# Mutations at a nanobody interface with N(4)-acetylcytidine amidohydrolase

A loop phenylalanine, touched by all three CDRs of the starting nanobody, distinguished this site on N(4)-acetylcytidine amidohydrolase from Vibrio vulnificus. The site also held aliphatic side chains, arginine and several glutamates. Every statement about binding here derives from a computed assessment of a modelled structure, and nothing was measured.

Target sequence: MTAPTKMTFFSRFEADILAGKKTITIRDESEKDYQPGTTVEVSTLEEGRVFCQLKILSVEPIAFSELNEFHAEQENMTLATLKEVIQEIYPGIEQLYVIQYQRV

Starting nanobody: QVQLVETGGGLVQPGGSLRLSCTASGFTVSEAFMYWVRQAPGKGLEWLSGIWRVGPDGSYARSVKGRFTISRDNAKNTLYLQMNSLQPDDTAVYFCVKLELKGGPKGKELYWGQGTQVTVSS

Structure prediction before any mutation:
Amino acid sequence: MTAPTKMTFFSRFEADILAGKKTITIRDESEKDYQPGTTVEVSTLEEGRVFCQLKILSVEPIAFSELNEFHAEQENMTLATLKEVIQEIYPGIEQLYVIQYQRV
Amino acid sequence: QVQLVETGGGLVQPGGSLRLSCTASGFTVSEAFMYWVRQAPGKGLEWLSGIWRVGPDGSYARSVKGRFTISRDNAKNTLYLQMNSLQPDDTAVYFCVKLELKGGPKGKELYWGQGTQVTVSS
């Protein structure tokens, strides 16, 4: 499979991504194939609207149990809320991937 | 079968207020991620506000923060958008949307209402 060239975020994160305040996203195995050094086109999930480009810096595994306050701060949530949201999106998930990026 | 019906649109003068209602059937609004978007004439969709079952109470786009308030009445199974200090730039069709996201983007489903027209004009 080739590296993905597109990435989608909830609209609530657009401002933080553009400001450089949100520099990671947490995804499941289906999105682990982003390639460091590549650039992706970013769009909102709700609108499908492209709003920026991001350069992928790293893709690192993390266990659900290892999520901490840094991850929660990146998502503008408490840690408890972040864990509940992740389980709603990915029921029963134990293995996640932290994708680090920067705005191009 | 999920259905969403928006009401409460209409003509209002600048500086006025409207409350949009989105009555849901086929699911419980308190257990869903829902949001409001609008589409102005000749423009793309603009996300305005969303509310999650387990997340923070309402989040807002910068363009409407402080003027619009999202809320829900679980007894009536209804989502609301209170819109204050309306200006001509707020003229649009407003849609209520339910987002289902099981298994990430692969499981994404969107359920739309028919939309309700809001016109802000003197």
């Amino acid at each position: 499979m080739t590296a993905p060239t597109k990435m989608t975020f909830f609209s609530r994160f657009e401002a933080d991504i553009l400001a450089g305040k949100k520099t990671i996203t947490i995804r499941d195995e289906s999105e682990k194939d982003y390639q460091p050094g590549t650039t992706v086109e970013v769009s909102t999930l709700e609108e499908g609207r492209v709003f920026c480009q991001l350069k992928i810096l790293s893709v690192e595994p993390i266990a659900f149990s290892e999520l901490n306050e840094f991850h929660a701060e990146q998502e503008n949530m408490t840690l408890a809320t972040l864990k509940e949201v992740i389980q709603e999106i990915y029921p029963g998930i134990e293995q996640l991937y932290v994708i680090q990026y920067q705005r191009v | 079968q999920v259905q969403l019906v928006e009401t409460g649109g209409g003509l209002v003068q600048p500086g006025g207020s409207l409350r949009l209602s989105c009555t849901a059937s086929g699911f419980t609004v308190s257990e869903a991620f829902m949001y409001w978007v609008r589409q102005a004439p000749g423009k793309g969709l603009e996300w305005l506000s969303g509310i999650w079952r387990v997340g923070p109470d309402g989040s807002y786009a910068r363009s409407v923060k402080g003027r619009f308030t999202i809320s829900r009445d679980n007894a009536k199974n209804t989502l609301y958008l209170q819109m204050n200090s309306l200006q001509p730039d707020d003229t649009a069709v407003y849609f209520c949307v339910k987002l289902e996201l099981k298994g990430g983007p692969k499981g994404k489903e969107l359920y739309w209402g028919q939309g309700t027209q809001v016109t802000v004009s003197s």

Residues are numbered sequentially along each chain, without an antibody numbering scheme. At the start, binder Phe33, Trp52, Leu99 and Leu101 gathered around target Phe10, while the binder's Tyr35 and Trp47 formed hydrogen bonds with target Glu46 and Glu47, respectively.

## The middle of CDR3

The first step changed binder Pro105 to Leu, and predicted affinity rose sharply. The proline had rested against target Glu31, whereas the leucine reached target Phe10, Arg27 and Ile89, whose ring and aliphatic carbons suit a branched nonpolar side chain. Its neighbours also rearranged: binder Lys106 took over the contact with Glu31, binder Phe33 and Leu101 left Phe10, and binder Gly103 lost its backbone hydrogen bond with Ile89. The gain may therefore have reflected a resettling of the loop as much as the leucine's own packing. This variant became the working design.

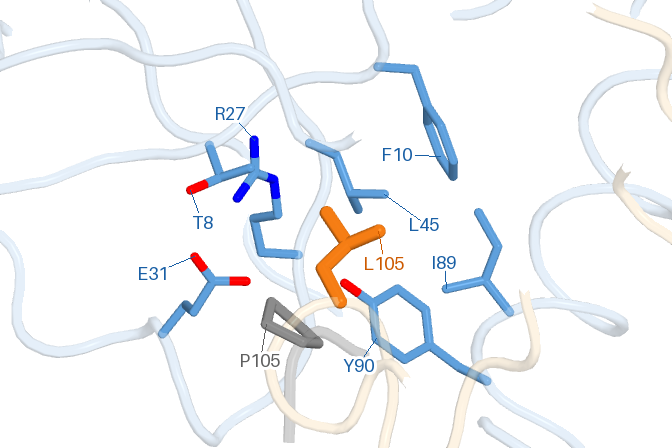
Binder Pro105 to Leu near target Phe10, Arg27, Glu31 and Ile89, with the old side chain in gray, the new one in orange and target residues in blue. These views use one predicted model apiece and draw its polar contacts as dashes; the text follows the consensus of the predictions, so the two can differ.

Changing binder Leu105 to Asp had a strongly negative predicted effect. The variant could not be placed reliably on the target, so its contacts were unknown. A carboxylate would plausibly be costly to bury beside target Phe10 and Ile89, even with Arg27 nearby. Leucine was retained.

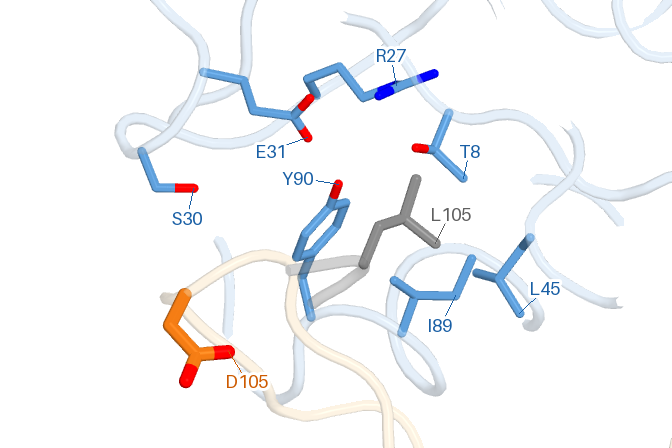
Binder Leu105 to Asp, laid onto the earlier design's pose, with target Arg27, Leu45, Ile89 and Tyr90.

## CDR2 and target Arg12

With binder Pro56 changed to Asp, predicted affinity was higher. Proline had only leaned on target Arg12, but aspartate formed a salt bridge with it. Binder Ser59 gained a hydrogen bond to the same arginine, and binder Trp52 reached target Phe13. Giving the positive charge polar partners probably accounted for the gain, and Asp56 joined the working design.

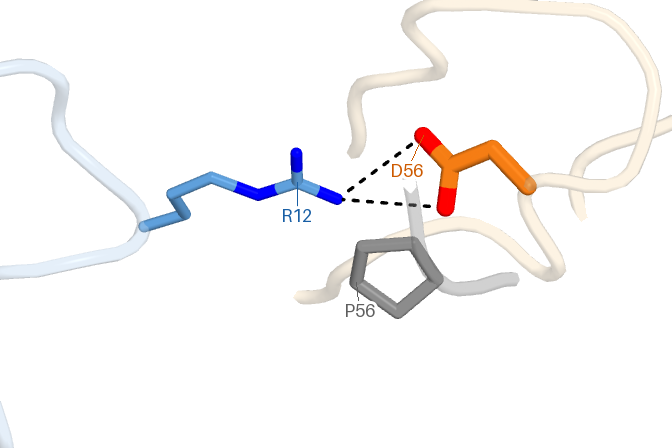
Binder Pro56 to Asp beside target Arg12, with the old binder laid onto the new pose.

Two residues along, mutating binder Gly58 to Glu made predicted affinity fall steeply. The glycine had grazed target Arg12, and the glutamate found no lasting partner. The arginine's salt bridge moved from binder Asp56 to Asp57, and its hydrogen bond with binder Ser59 disappeared. The extra acid seemed to disturb the existing arrangement, and it was discarded.

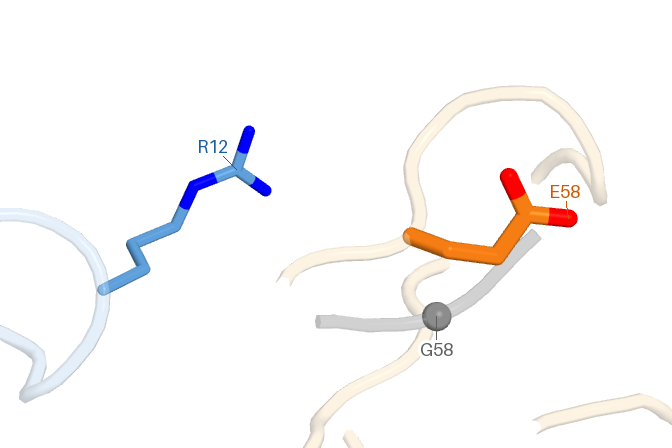
Binder Gly58 to Glu, shown with target Arg12.

## CDR3 and the target loops

The next step took binder Lys108 to Asn, and predicted affinity was much lower. Lysine had lain against target Leu45 and donated a hydrogen bond to its backbone. Asparagine may be too short to do both, although the variant gave no dependable pose to inspect. The lysine stayed.

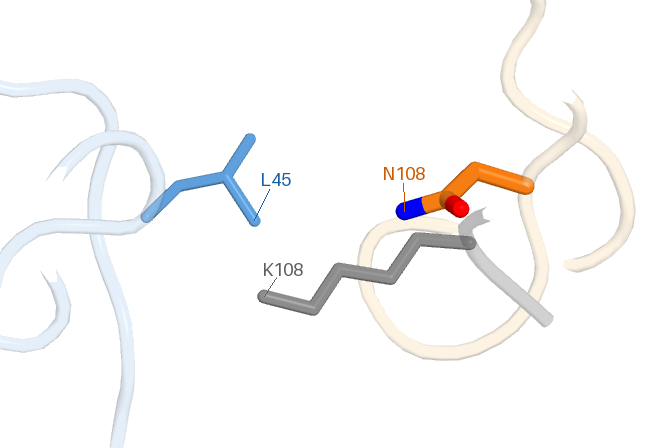
Binder Lys108 to Asn, shown with target Leu45.

Mutation of binder Lys106 to Leu brought a large fall in predicted affinity. The lysine had contacted target Ser30 and Glu31, a polar, acidic edge suited to a positive side chain. Leucine offers no comparable chemistry, which may explain why its binding mode was uncertain. It was not adopted.

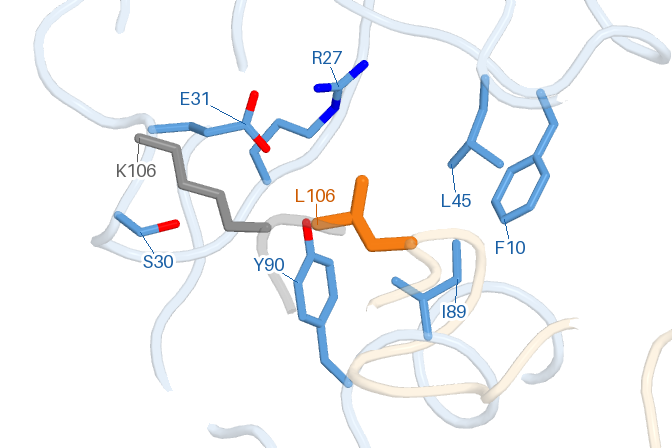
Binder Lys106 to Leu, laid onto the earlier design's pose, with target residues including Arg27, Ser30 and Glu31.

Changing binder Gly104 to Ser left predicted affinity essentially level. Glycine had brushed target Ile89 and Tyr90, and serine added only glancing contacts with target Asp28 and Ser30. There appeared to be room for a small side chain but little for it to hold, so the working design kept glycine.

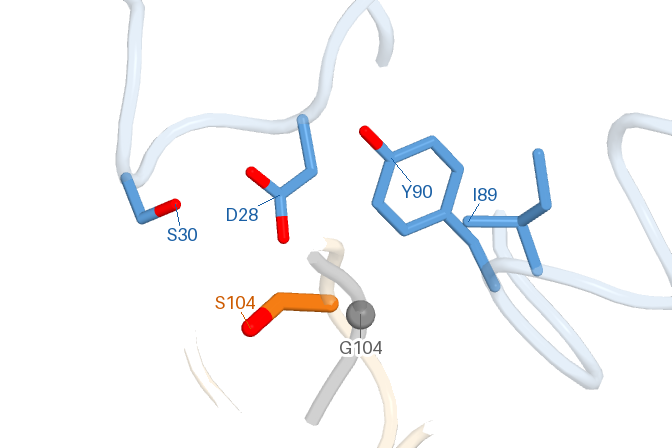
Binder Gly104 to Ser among target Asp28, Ser30, Ile89 and Tyr90.

For binder Lys106 to Ser, the predicted effect was strongly negative. Serine kept neither of the lysine's contacts with target Ser30 and Glu31, and the nanobody moved on the target. Binder Arg53 gained a salt bridge with target Glu84, but framework Trp47 came away from target Ser11 and Arg12. Together with the leucine result, this suggested that the position needed lysine's reach, its charge or both, and Lys106 remained.

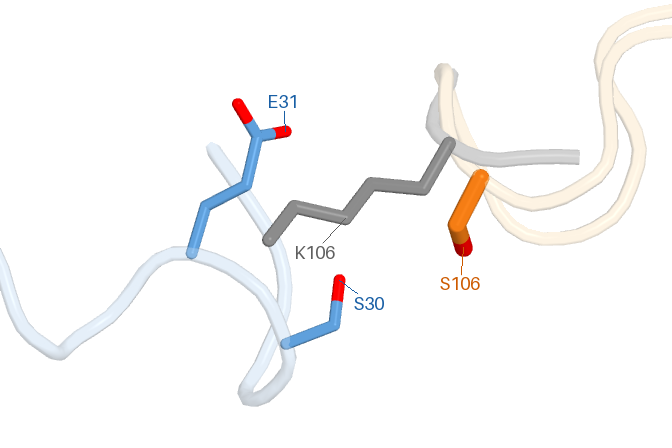
Binder Lys106 to Ser, shown with target Ser30 and Glu31.

When binder Lys108 was changed to Met, predicted affinity fell far below that of the working design, and no trustworthy pose emerged. Methionine approaches lysine in length but lacks the charged amine that could bond to the backbone of target Leu45. Since neither asparagine nor methionine could substitute, a long chain and its terminal amine were probably needed together. The mutation was dropped.

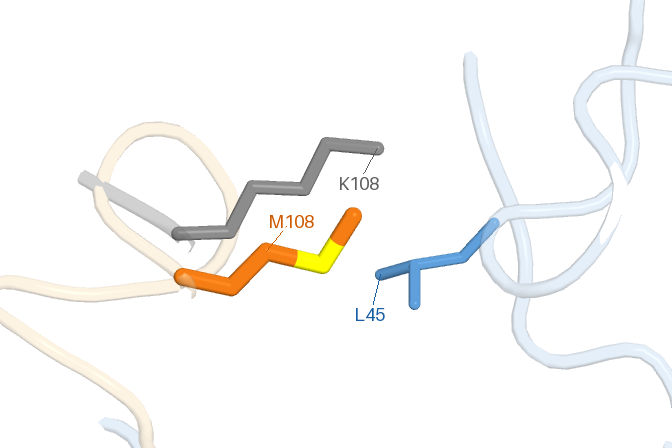
Binder Lys108 to Met, shown with target Leu45.

## CDR1, CDR2 and the target helices

Changing binder Asp56 to Gly lowered predicted affinity. The salt bridge with target Arg12 was lost, and glycine made no persistent contact in its place. New packing of binder Trp52 on target Met77 and binder Val54 on target Val85 evidently did not compensate. Aspartate, now favored over both proline and glycine, was kept.

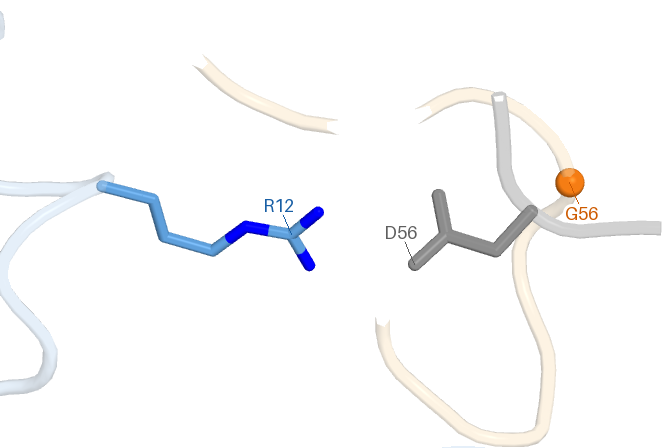
Binder Asp56 to Gly, shown with target Arg12.

At the adjacent position, binder Gly55 was mutated to Phe, and predicted affinity rose. Where glycine had made no stable contact, the ring lay against target Arg12, Thr81 and Val85. Binder Trp52 also gained target Glu88 and Ile89, and binder Arg53 traded packing on Glu88 for a backbone hydrogen bond to it, although framework Trp47 lost some packing. An aromatic ring can cover both an arginine and small aliphatic groups, so it probably filled unused surface. Phe55 was carried forward.

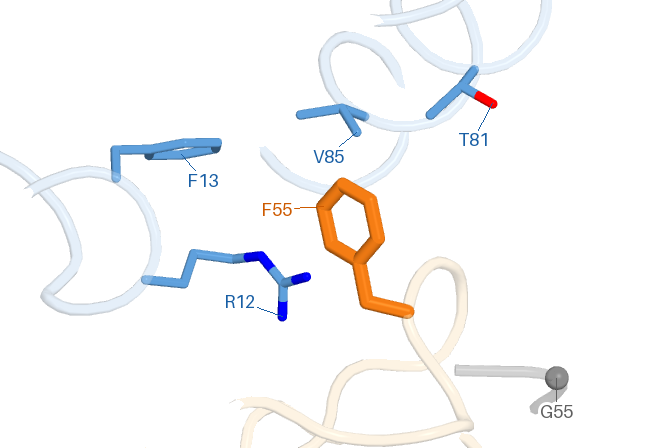
Binder Gly55 to Phe near target Arg12, Phe13, Thr81 and Val85, with the old binder laid onto the new pose.

In CDR1, the predicted effect of Phe33 to Met was neutral. Methionine preserved the contacts with target Phe10 and Glu88 but not Ile89. Elsewhere, binder Arg53 gained a salt bridge with target Glu84, while binder Trp47 lost its hydrogen bond to target Glu47. These exchanges may have roughly cancelled, and phenylalanine stayed in place.

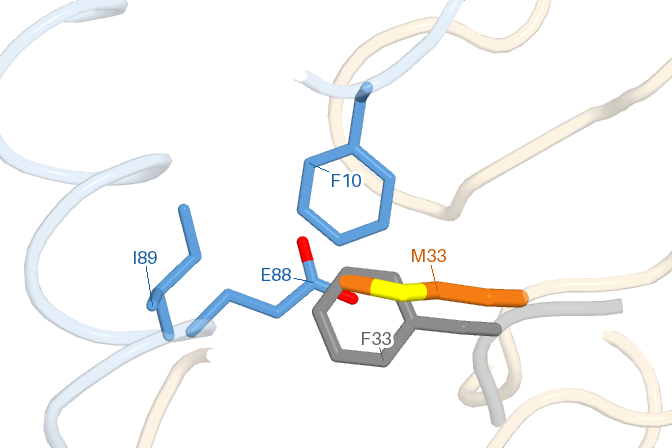
Binder Phe33 to Met beside target Phe10, Glu88 and Ile89.

Taking binder Phe55 to Met gave a lower predicted affinity. Methionine still touched target Arg12 and Thr81 but missed Val85, and the contacts that binder Trp52 and the Arg53 backbone had gained with the ring were lost. A flexible chain apparently could not replace a broad, rigid face, even though Arg53 now formed a salt bridge with target Glu88. The working design kept Phe55.

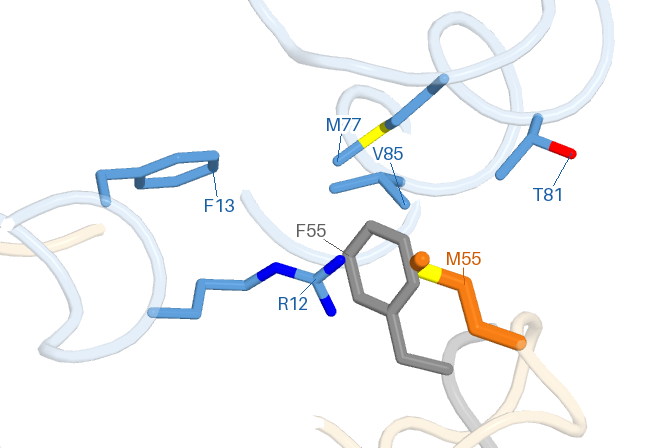
Binder Phe55 to Met, with target residues including Arg12, Thr81 and Val85.

The step from binder Arg53 to Trp reduced predicted affinity greatly. Arginine had engaged target Glu88 through a backbone hydrogen bond, while tryptophan spread across target Glu84, Val85 and Glu88. At the same time, binder Phe33 and Trp52 lost Glu88, and Phe33 also lost target Ile89. The bulky ring may have displaced these neighbours, and it removed a positive charge from an acidic surface. Arginine was retained.

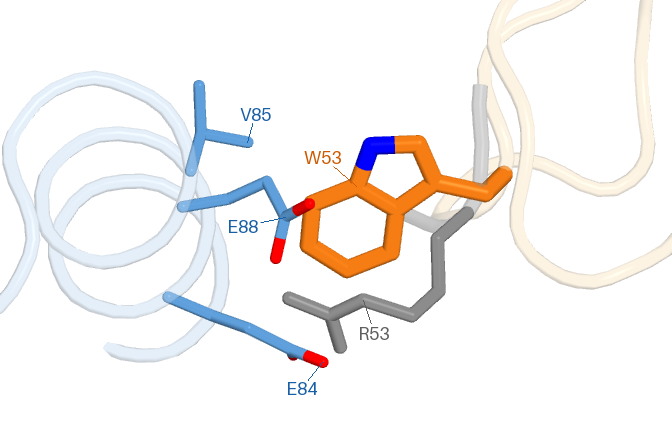
Binder Arg53 to Trp against target Glu84, Val85 and Glu88.

Mutating binder Trp52 to Met had a negative predicted effect. The indole had spanned target Phe10, Arg12, Phe13, Val85, Glu88 and Ile89, whereas methionine reached only Arg12 and Glu88. The loss of the hydrophobic partners was the likely cause, perhaps compounded by a lost hydrogen bond from binder Ser59 to target Arg12. Tryptophan remained.

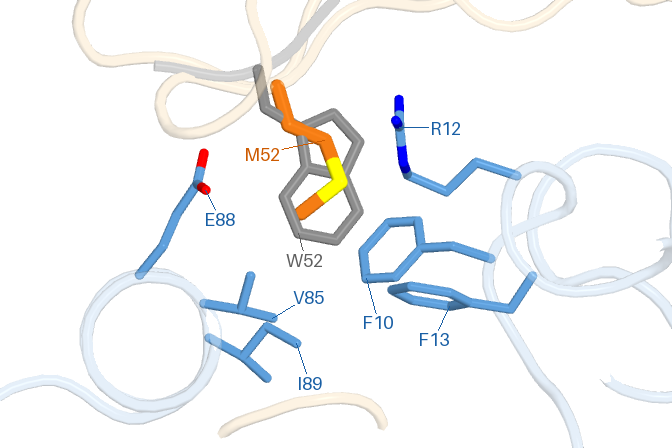
Binder Trp52 to Met among target Phe10, Arg12, Phe13, Val85, Glu88 and Ile89.

## CDR3 beside target Ile89

Reverting binder Leu105 to Pro left predicted affinity about unchanged. Leucine had contacted target Phe10, Arg27 and Ile89. Proline now settled against target Leu45, Ile89 and Tyr90, instead of Glu31 as it had at the start. With the CDR2 mutations present, either residue seemed able to find nonpolar surface, which suggested that leucine's early advantage depended on its context. The working design kept leucine.

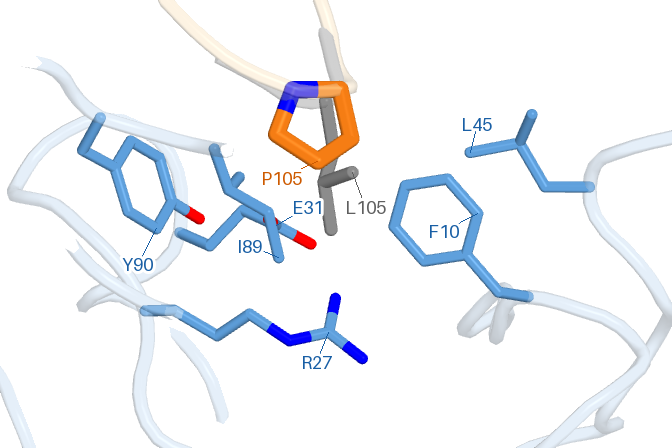
Binder Leu105 to Pro, with target residues including Phe10, Arg27, Leu45, Ile89 and Tyr90.

## The whole interface

The best design combined Gly55 to Phe, Pro56 to Asp and Pro105 to Leu. Its predicted affinity was much higher than that of the starting nanobody, and its interface was modelled with confidence.

Final nanobody: QVQLVETGGGLVQPGGSLRLSCTASGFTVSEAFMYWVRQAPGKGLEWLSGIWRVFDDGSYARSVKGRFTISRDNAKNTLYLQMNSLQPDDTAVYFCVKLELKGGLKGKELYWGQGTQVTVSS

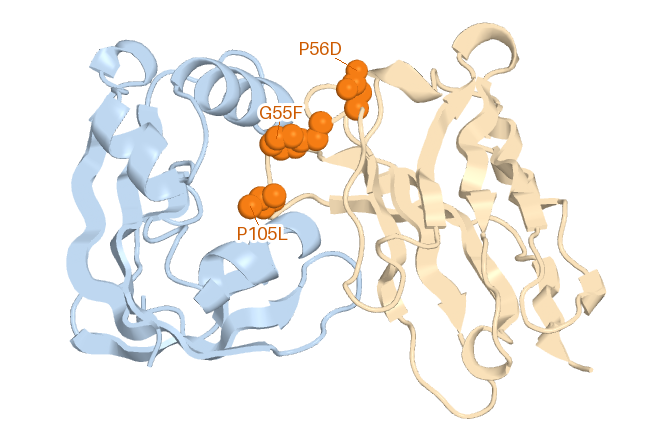
The final complex, with the target in pale blue, the binder in pale orange and the mutated side chains Phe55, Asp56 and Leu105 as orange spheres.

The predictions favored a binder that covered target Phe10, Phe13, Val85 and Ile89 with broad nonpolar side chains. Aromatic rings at binder positions 52 and 55 outperformed methionine, whereas position 33 accepted either. Position 105 suited leucine, or proline once CDR2 had changed. Aspartate was preferred at position 56, near target Arg12, although its salt bridge was not among the contacts of the final model.

Around this core, the predictions favored long, positive binder side chains: Arg53 near target Glu84 and Glu88, Lys106 at target Glu31, and Lys108 at the backbone of target Leu45. They disfavored the uncharged replacements tried at those positions, even a tryptophan that added packing of its own, and they disfavored an acid at binder position 58 or 105.